Tuning a nanobody against a SnoaL-like protein

The starting design is a nanobody that rests its three CDR loops on a patch of helix, loop and strand in a SnoaL-like domain-containing protein from Actinomycetes. All structures and binding effects described here are computed, not measured.

Target sequence: MDEKSVTELVGRYIAIWNESDDRARRALLDDVFTPGATYVDPNTAAEGAPAIDRYIAAAQRNFGGMSFTFGEVLTHHDAVHFAWQVGPAGGAPVVGGFDVAWLDGGRIARLYGFFTGC

Starting nanobody: EVQLVESGGGLVQPGGSLRLSCAASGFTFYMYVDSWVRQAPGKGLEWVADIWQYSGEAYYVDSVKGRFTISRDNAKKSLYLQMNSLRAEDTAVYYCARGPIGIEDRLDFDHRGQGTLVTVSS

The two are predicted to dock like this:
Amino acid sequence: MDEKSVTELVGRYIAIWNESDDRARRALLDDVFTPGATYVDPNTAAEGAPAIDRYIAAAQRNFGGMSFTFGEVLTHHDAVHFAWQVGPAGGAPVVGGFDVAWLDGGRIARLYGFFTGC
Amino acid sequence: EVQLVESGGGLVQPGGSLRLSCAASGFTFYMYVDSWVRQAPGKGLEWVADIWQYSGEAYYVDSVKGRFTISRDNAKKSLYLQMNSLRAEDTAVYYCARGPIGIEDRLDFDHRGQGTLVTVSS
Repeated sequence: MDEKSVTELVGRYIAIWNESDDRARRALLDDVFTPGATYVDPNTAAEGAPAIDRYIAAAQRNFGGMSFTFGEVLTHHDAVHFAWQVGPAGGAPVVGGFDVAWLDGGRIARLYGFFTGC
Repeated sequence: EVQLVESGGGLVQPGGSLRLSCAASGFTFYMYVDSWVRQAPGKGLEWVADIWQYSGEAYYVDSVKGRFTISRDNAKKSLYLQMNSLRAEDTAVYYCARGPIGIEDRLDFDHRGQGTLVTVSS
């Protein structure tokens, strides 16, 4: 995938985290992830859309009303690295991190999330 | 690495109030829920309340609703339990605890303090 297409995919991935409607969030998730995708961060190791969706919903509750954004996107071959942040809209981030992902057919097959300070 | 230290326990009459504090130290690199749990004499551990790290959503066991308030101060790395209208049945050792978000068993936490004794007696 070219850099613009990868950046658009990362944008749709971040939109999952900003979508509070369960049905709309699941639809975005099914568009972004492969059916057998894995998602790993310090809190979870999830496989498949239902598990990833349940985890994202739980994590959204922790950040109640905050917005997720992403920063620099780096890509080569099927590997993607991007920075992300979460915080009050228009305010300073309260936590940030980066993800590394592996793509398959223009969708995320594996994702590894890491927390860093802001 | 993570340490939790409770304070504020003591002897109080029925109907009285106490405020428990929990000081946290050490770095936690995952999303977590902080909680108060208690163990009454001769009984097992009971979940009392928990509070979410950033949203501040709080949940309580039915027997303490309306009487206890859990709160946190992220800048001071502190967790609190305001206990009002205390009853003899609230007598217990109280512990603060920390576990990852999304755990099914509220007593399955990663870290716990050594506890502070609350005695409610005439």

Numbering runs sequentially along each chain. In the binder's CDR1, Phe29 and Tyr30 lean on target Pro42, while Met31 lies among target Asn43, Tyr55, Ala59, Phe63 and Phe115. CDR2 gathers around target Arg61 and Asn62, and Ile101 of CDR3 meets target Ala59. Each step mutates the parent sequence, meaning the best design so far, and is compared with it.

The first step is Glu57→Tyr in CDR2, and predicted binding is greatly reduced. The glutamate forms a salt bridge with target Arg61, which a neutral ring cannot replace. The variant has no reliable modelled position on the target, so its contacts are unknown.

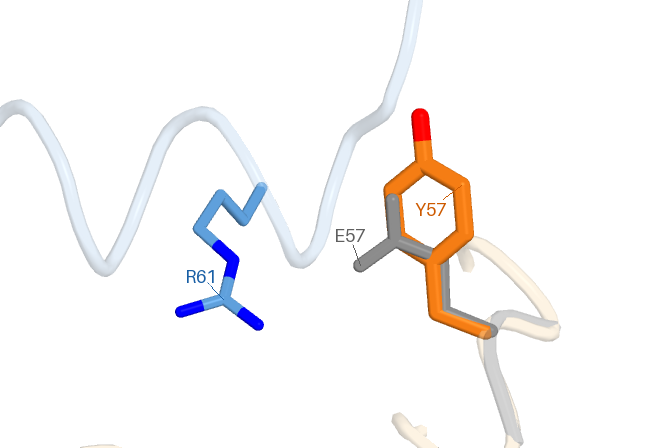
Glu57→Tyr overlaid on the parent's pose near target Arg61, with the old side chain gray, the new one orange and target residues blue. These views use one predicted model apiece and draw its polar contacts as dashes; the discussion ignores those that don't recur across predictions.

Glu57→Met also has a negative predicted effect, and the pose is again uncertain. Methionine is flexible but uncharged, so both replacements suggest that the charge pair with target Arg61 matters in the starting arrangement. Glu57 stays.

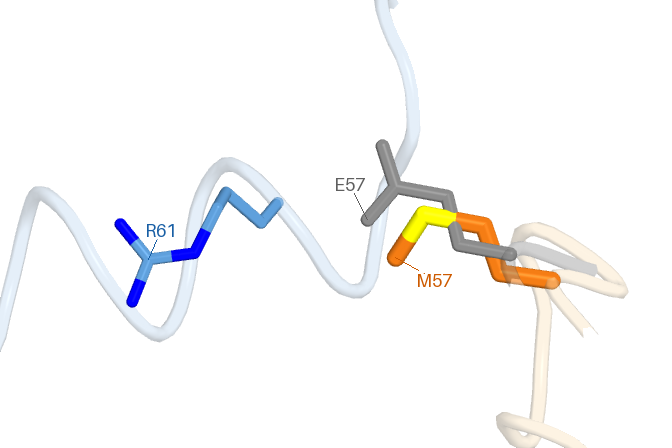
Glu57→Met beside target Arg61.

With Ile101→Val in CDR3, predicted binding is essentially unchanged. The shorter side chain gives up packing against target Ala59 and only grazes Asn43, while binder Gln53, Ser55 and Tyr59 lose hydrogen bonds to target Arg61 or Asn62. The contacts do not explain why this costs so little. The mutation is not kept.

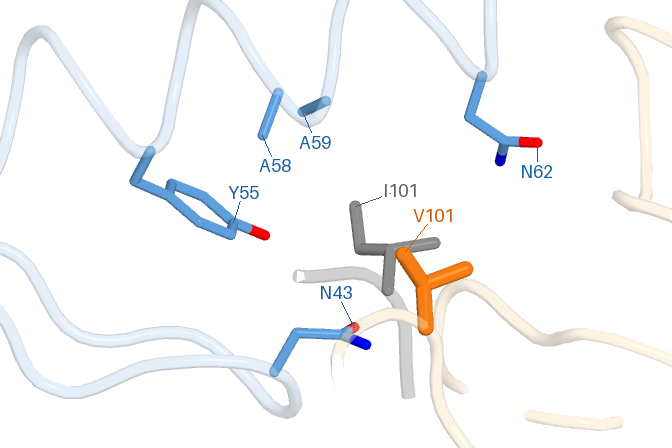
Ile101→Val with target Asn43, Tyr55 and Ala59.

Met31→Phe in CDR1 reduces predicted binding. Methionine fits a largely hydrophobic site lined by target Tyr55, Ala59, Phe63 and Phe115. A rigid ring may fit less well than a chain that bends, though the variant cannot be placed with confidence.

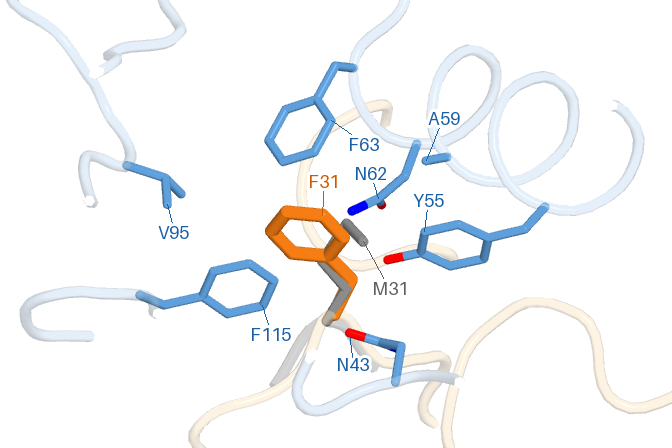
Met31→Phe among target Tyr55, Ala59, Phe63 and Phe115.

Next comes Ser55→Lys in CDR2, and predicted binding is improved. Serine hydrogen-bonds to the backbone of target Arg61 and Asn62, whereas lysine merely brushes Asn62 and Met66. However, the nanobody shifts. Its Met31 trades packing against target Asn43, Tyr55 and Ala59 for Val95, its Val33 reaches target Asn62, and its Trp52 gains target Phe63. The benefit probably comes from this new seating more than from the lysine's own contacts. This variant becomes the parent sequence.

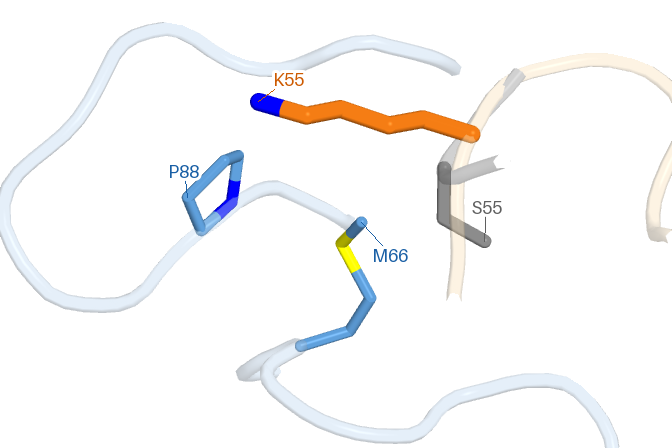
Ser55→Lys near target Met66 and Pro88, with the old binder overlaid on the new pose.

For Trp52→Tyr in CDR2, the predicted effect is strongly negative. In the shifted pose, tryptophan spreads across target Asn62, Phe63, Met66, Val94 and Val95. Tyrosine yields no dependable pose, plausibly because one ring cannot cover this broad, mostly nonpolar surface.

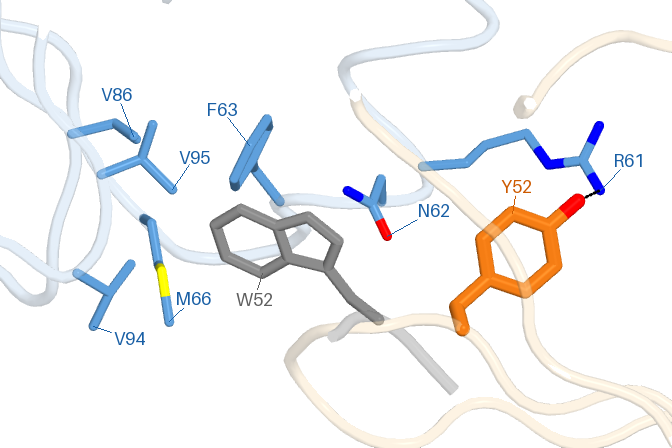
Trp52→Tyr with target Asn62, Phe63, Met66, Val94 and Val95.

Tyr54→Ile, in the same loop, sharply reduces predicted binding. The tyrosine lies against Val94 and Val95 on a target strand. Isoleucine is hydrophobic but leaves the placement unresolved, suggesting that the ring's reach or flat shape matters.

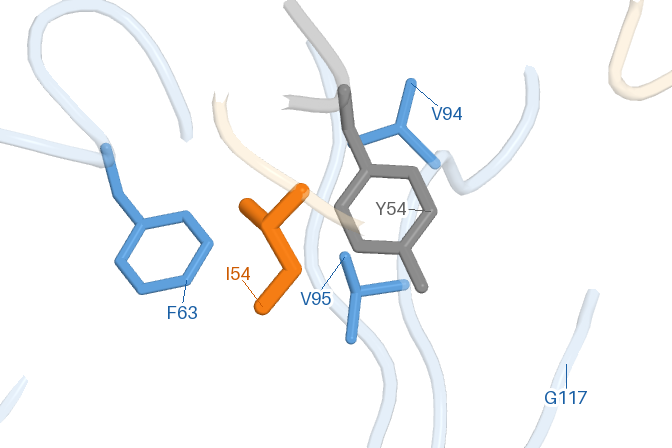
Tyr54→Ile near target Phe63, Val94 and Val95.

After Gly102→Tyr in CDR3, predicted binding is much reduced. Glycine skims target Tyr55, Ala58, Ala59 and Asn62 along a helix. There may be no room for a ring, or the loop may need glycine's backbone freedom; the variant's model is too uncertain to say.

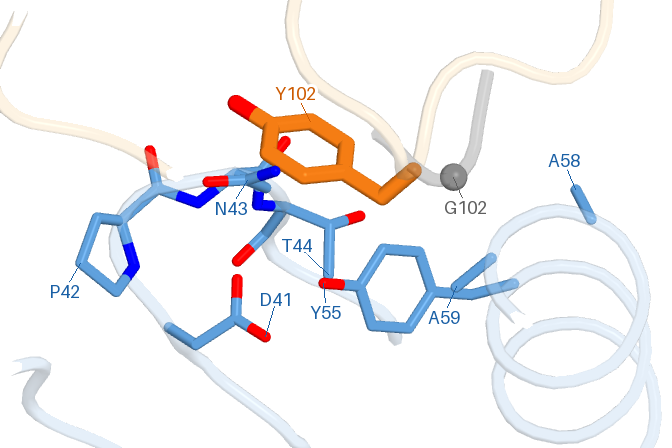
Gly102→Tyr overlaid on the parent's pose, with target Asn43, Tyr55, Ala58 and Ala59.

Tyr59→Ser in CDR2 has a large negative predicted effect. Tyrosine rests against target Arg61 and hydrogen-bonds to its backbone. Serine, which gives no trustworthy pose, is probably too short to do the same and seems to bring nothing in exchange.

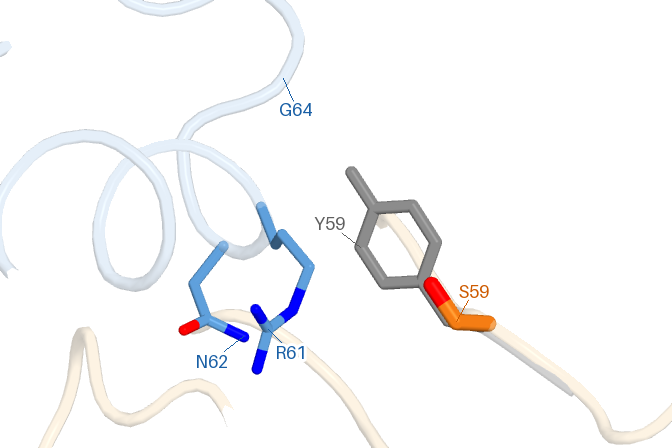
Tyr59→Ser overlaid on the parent's pose, with target Arg61, Asn62 and Gly64.

In CDR1, Tyr30→Phe greatly reduces predicted binding. The tyrosine sits against target Pro42 and Asn43, and removing just its hydroxyl leaves the complex poorly defined. That hydroxyl has no modelled hydrogen bond to the target, so the contacts do not explain the loss.

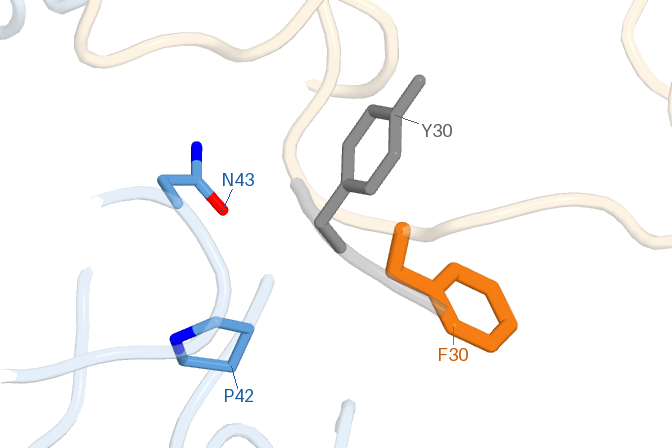
Tyr30→Phe overlaid on the parent's pose, with target Pro42 and Asn43.

Ile101→Val returns, now alongside Lys55, and the predicted effect is positive. Here isoleucine contacts target Asn43, Asn62 and Phe63. Valine keeps the backbone hydrogen bond to Asn43 and settles against Ala59 and Phe63. The same mutation was neutral earlier, so the shifted pose appears to suit the smaller side chain. Val101 joins Lys55 in the parent sequence.

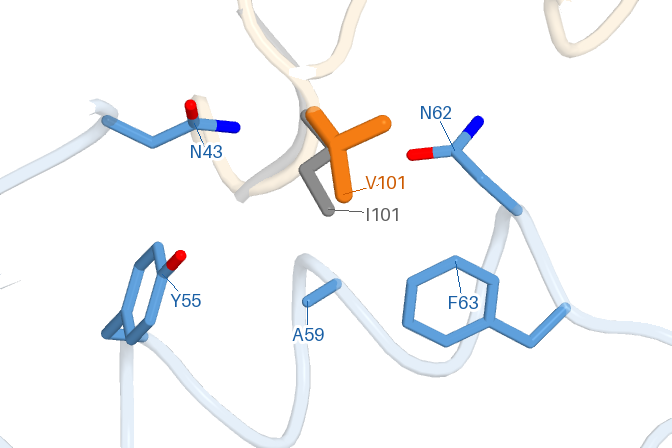
Ile101→Val with target Asn43, Ala59, Asn62 and Phe63.

With Tyr59→Arg, predicted binding is severely reduced. The ring that lies on target Arg61 and bonds to its backbone gives way to another positive charge. Repulsion is a reasonable guess, though no firm pose supports it.

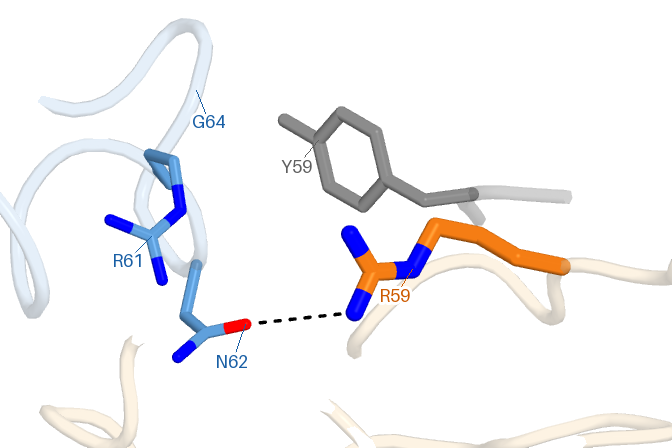
Tyr59→Arg near target Arg61, Asn62 and Gly64.

The predicted effect of Pro100→Ala in CDR3 is strongly negative. Proline presses against target Asn43 and restricts the binder's backbone. Alanine cannot be placed reliably, and it may both lose that contact and loosen the loop carrying Val101.

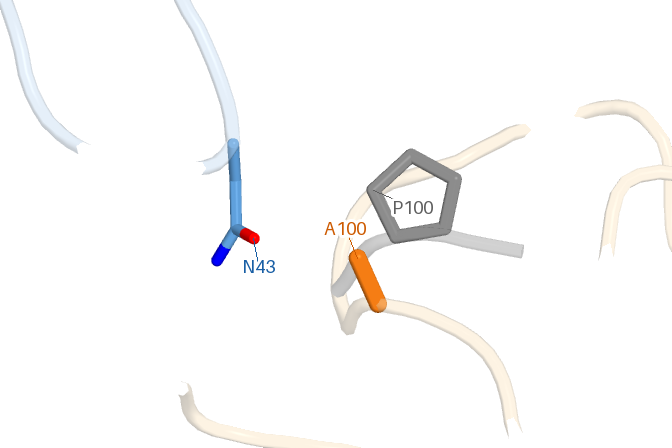
Pro100→Ala beside target Asn43.

Tyr59→Trp reduces predicted binding by a wide margin. Tryptophan is still aromatic, but it is bulkier and lacks tyrosine's hydroxyl, so it may fit poorly beside target Arg61. Its own contacts remain uncertain.

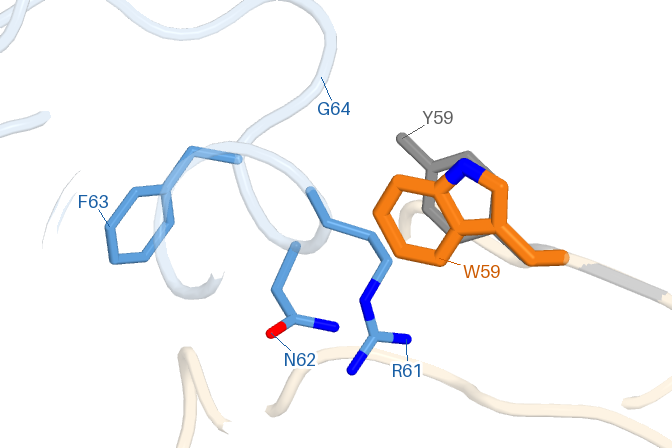
Tyr59→Trp overlaid on the parent's pose, with target Arg61, Asn62, Phe63 and Gly64.

Trp52→Leu leaves predicted binding greatly reduced. Tryptophan spans target Phe63, Met66, Val94 and Val95, while leucine finds no convincing pose. Together with the tyrosine result, this suggests that the site needs the full breadth of the indole ring.

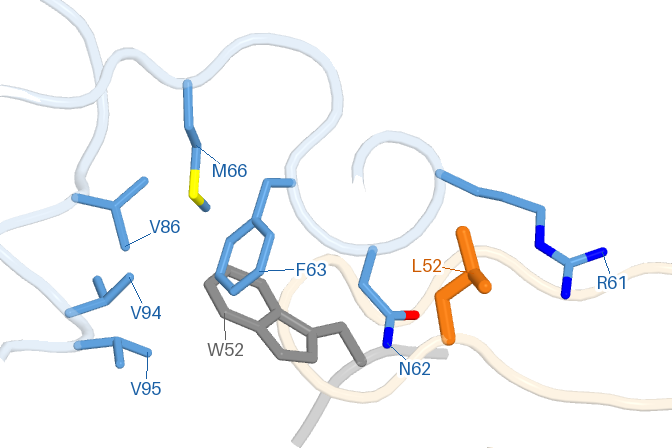
Trp52→Leu with target Phe63, Met66, Val94 and Val95.

With Tyr59→Thr, predicted binding is improved. Threonine loses tyrosine's hydrogen bond and makes only glancing contact with target Arg61, but binder Asp50 gains a hydrogen bond to target Asn62. Tyrosine's contacts are therefore replaceable. Small size alone cannot be the reason, given how serine fared; perhaps threonine's branched side chain, which favors extended backbones, supports the local structure better. Thr59 is kept.

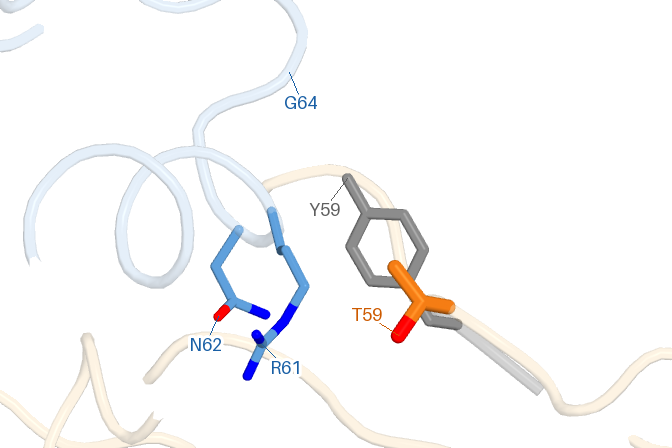
Tyr59→Thr near target Arg61, Asn62 and Gly64.

The best design overall is Ser55→Lys + Tyr59→Thr + Ile101→Val. Its predicted binding is greatly improved over the start, with moderate confidence in the modelled interface.

Final nanobody: EVQLVESGGGLVQPGGSLRLSCAASGFTFYMYVDSWVRQAPGKGLEWVADIWQYKGEATYVDSVKGRFTISRDNAKKSLYLQMNSLRAEDTAVYYCARGPVGIEDRLDFDHRGQGTLVTVSS

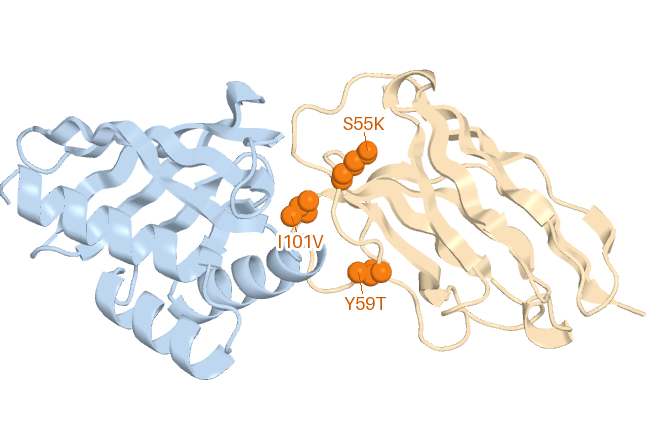
The final complex, with the target pale blue, the binder pale orange and the changed side chains Lys55, Thr59 and Val101 as orange spheres.

For this target, the predictions favor a closely fitted hydrophobic center. Binder Trp52 supplies a broad ring over target Phe63, Met66, Val94 and Val95, and binder Tyr54 adds a second ring on the two valines. The binder's flexible Met31 reaches target Phe63, Val95 and Phe115, and its compact Val101 meets target Ala59 and Phe63. Both also make backbone hydrogen bonds to target Asn43. Binder Phe29, Tyr30 and Pro100 cover the target loop at Pro42 and Asn43.

Around that center, the models favor polar partners: binder Asp50 bonds to target Asn62, binder Glu104 forms a salt bridge with target Arg54, and binder Ile103 and Glu104 make backbone hydrogen bonds to target Arg61. Lysine at binder position 55 and threonine at 59 appear to help indirectly. The predictions argue against shrinking the binder's rings at 52 and 54, adding rings at 31 or 102, removing Pro100 or the Tyr30 hydroxyl, placing serine, arginine or tryptophan at 59 and, at least in the starting pose, neutralizing Glu57.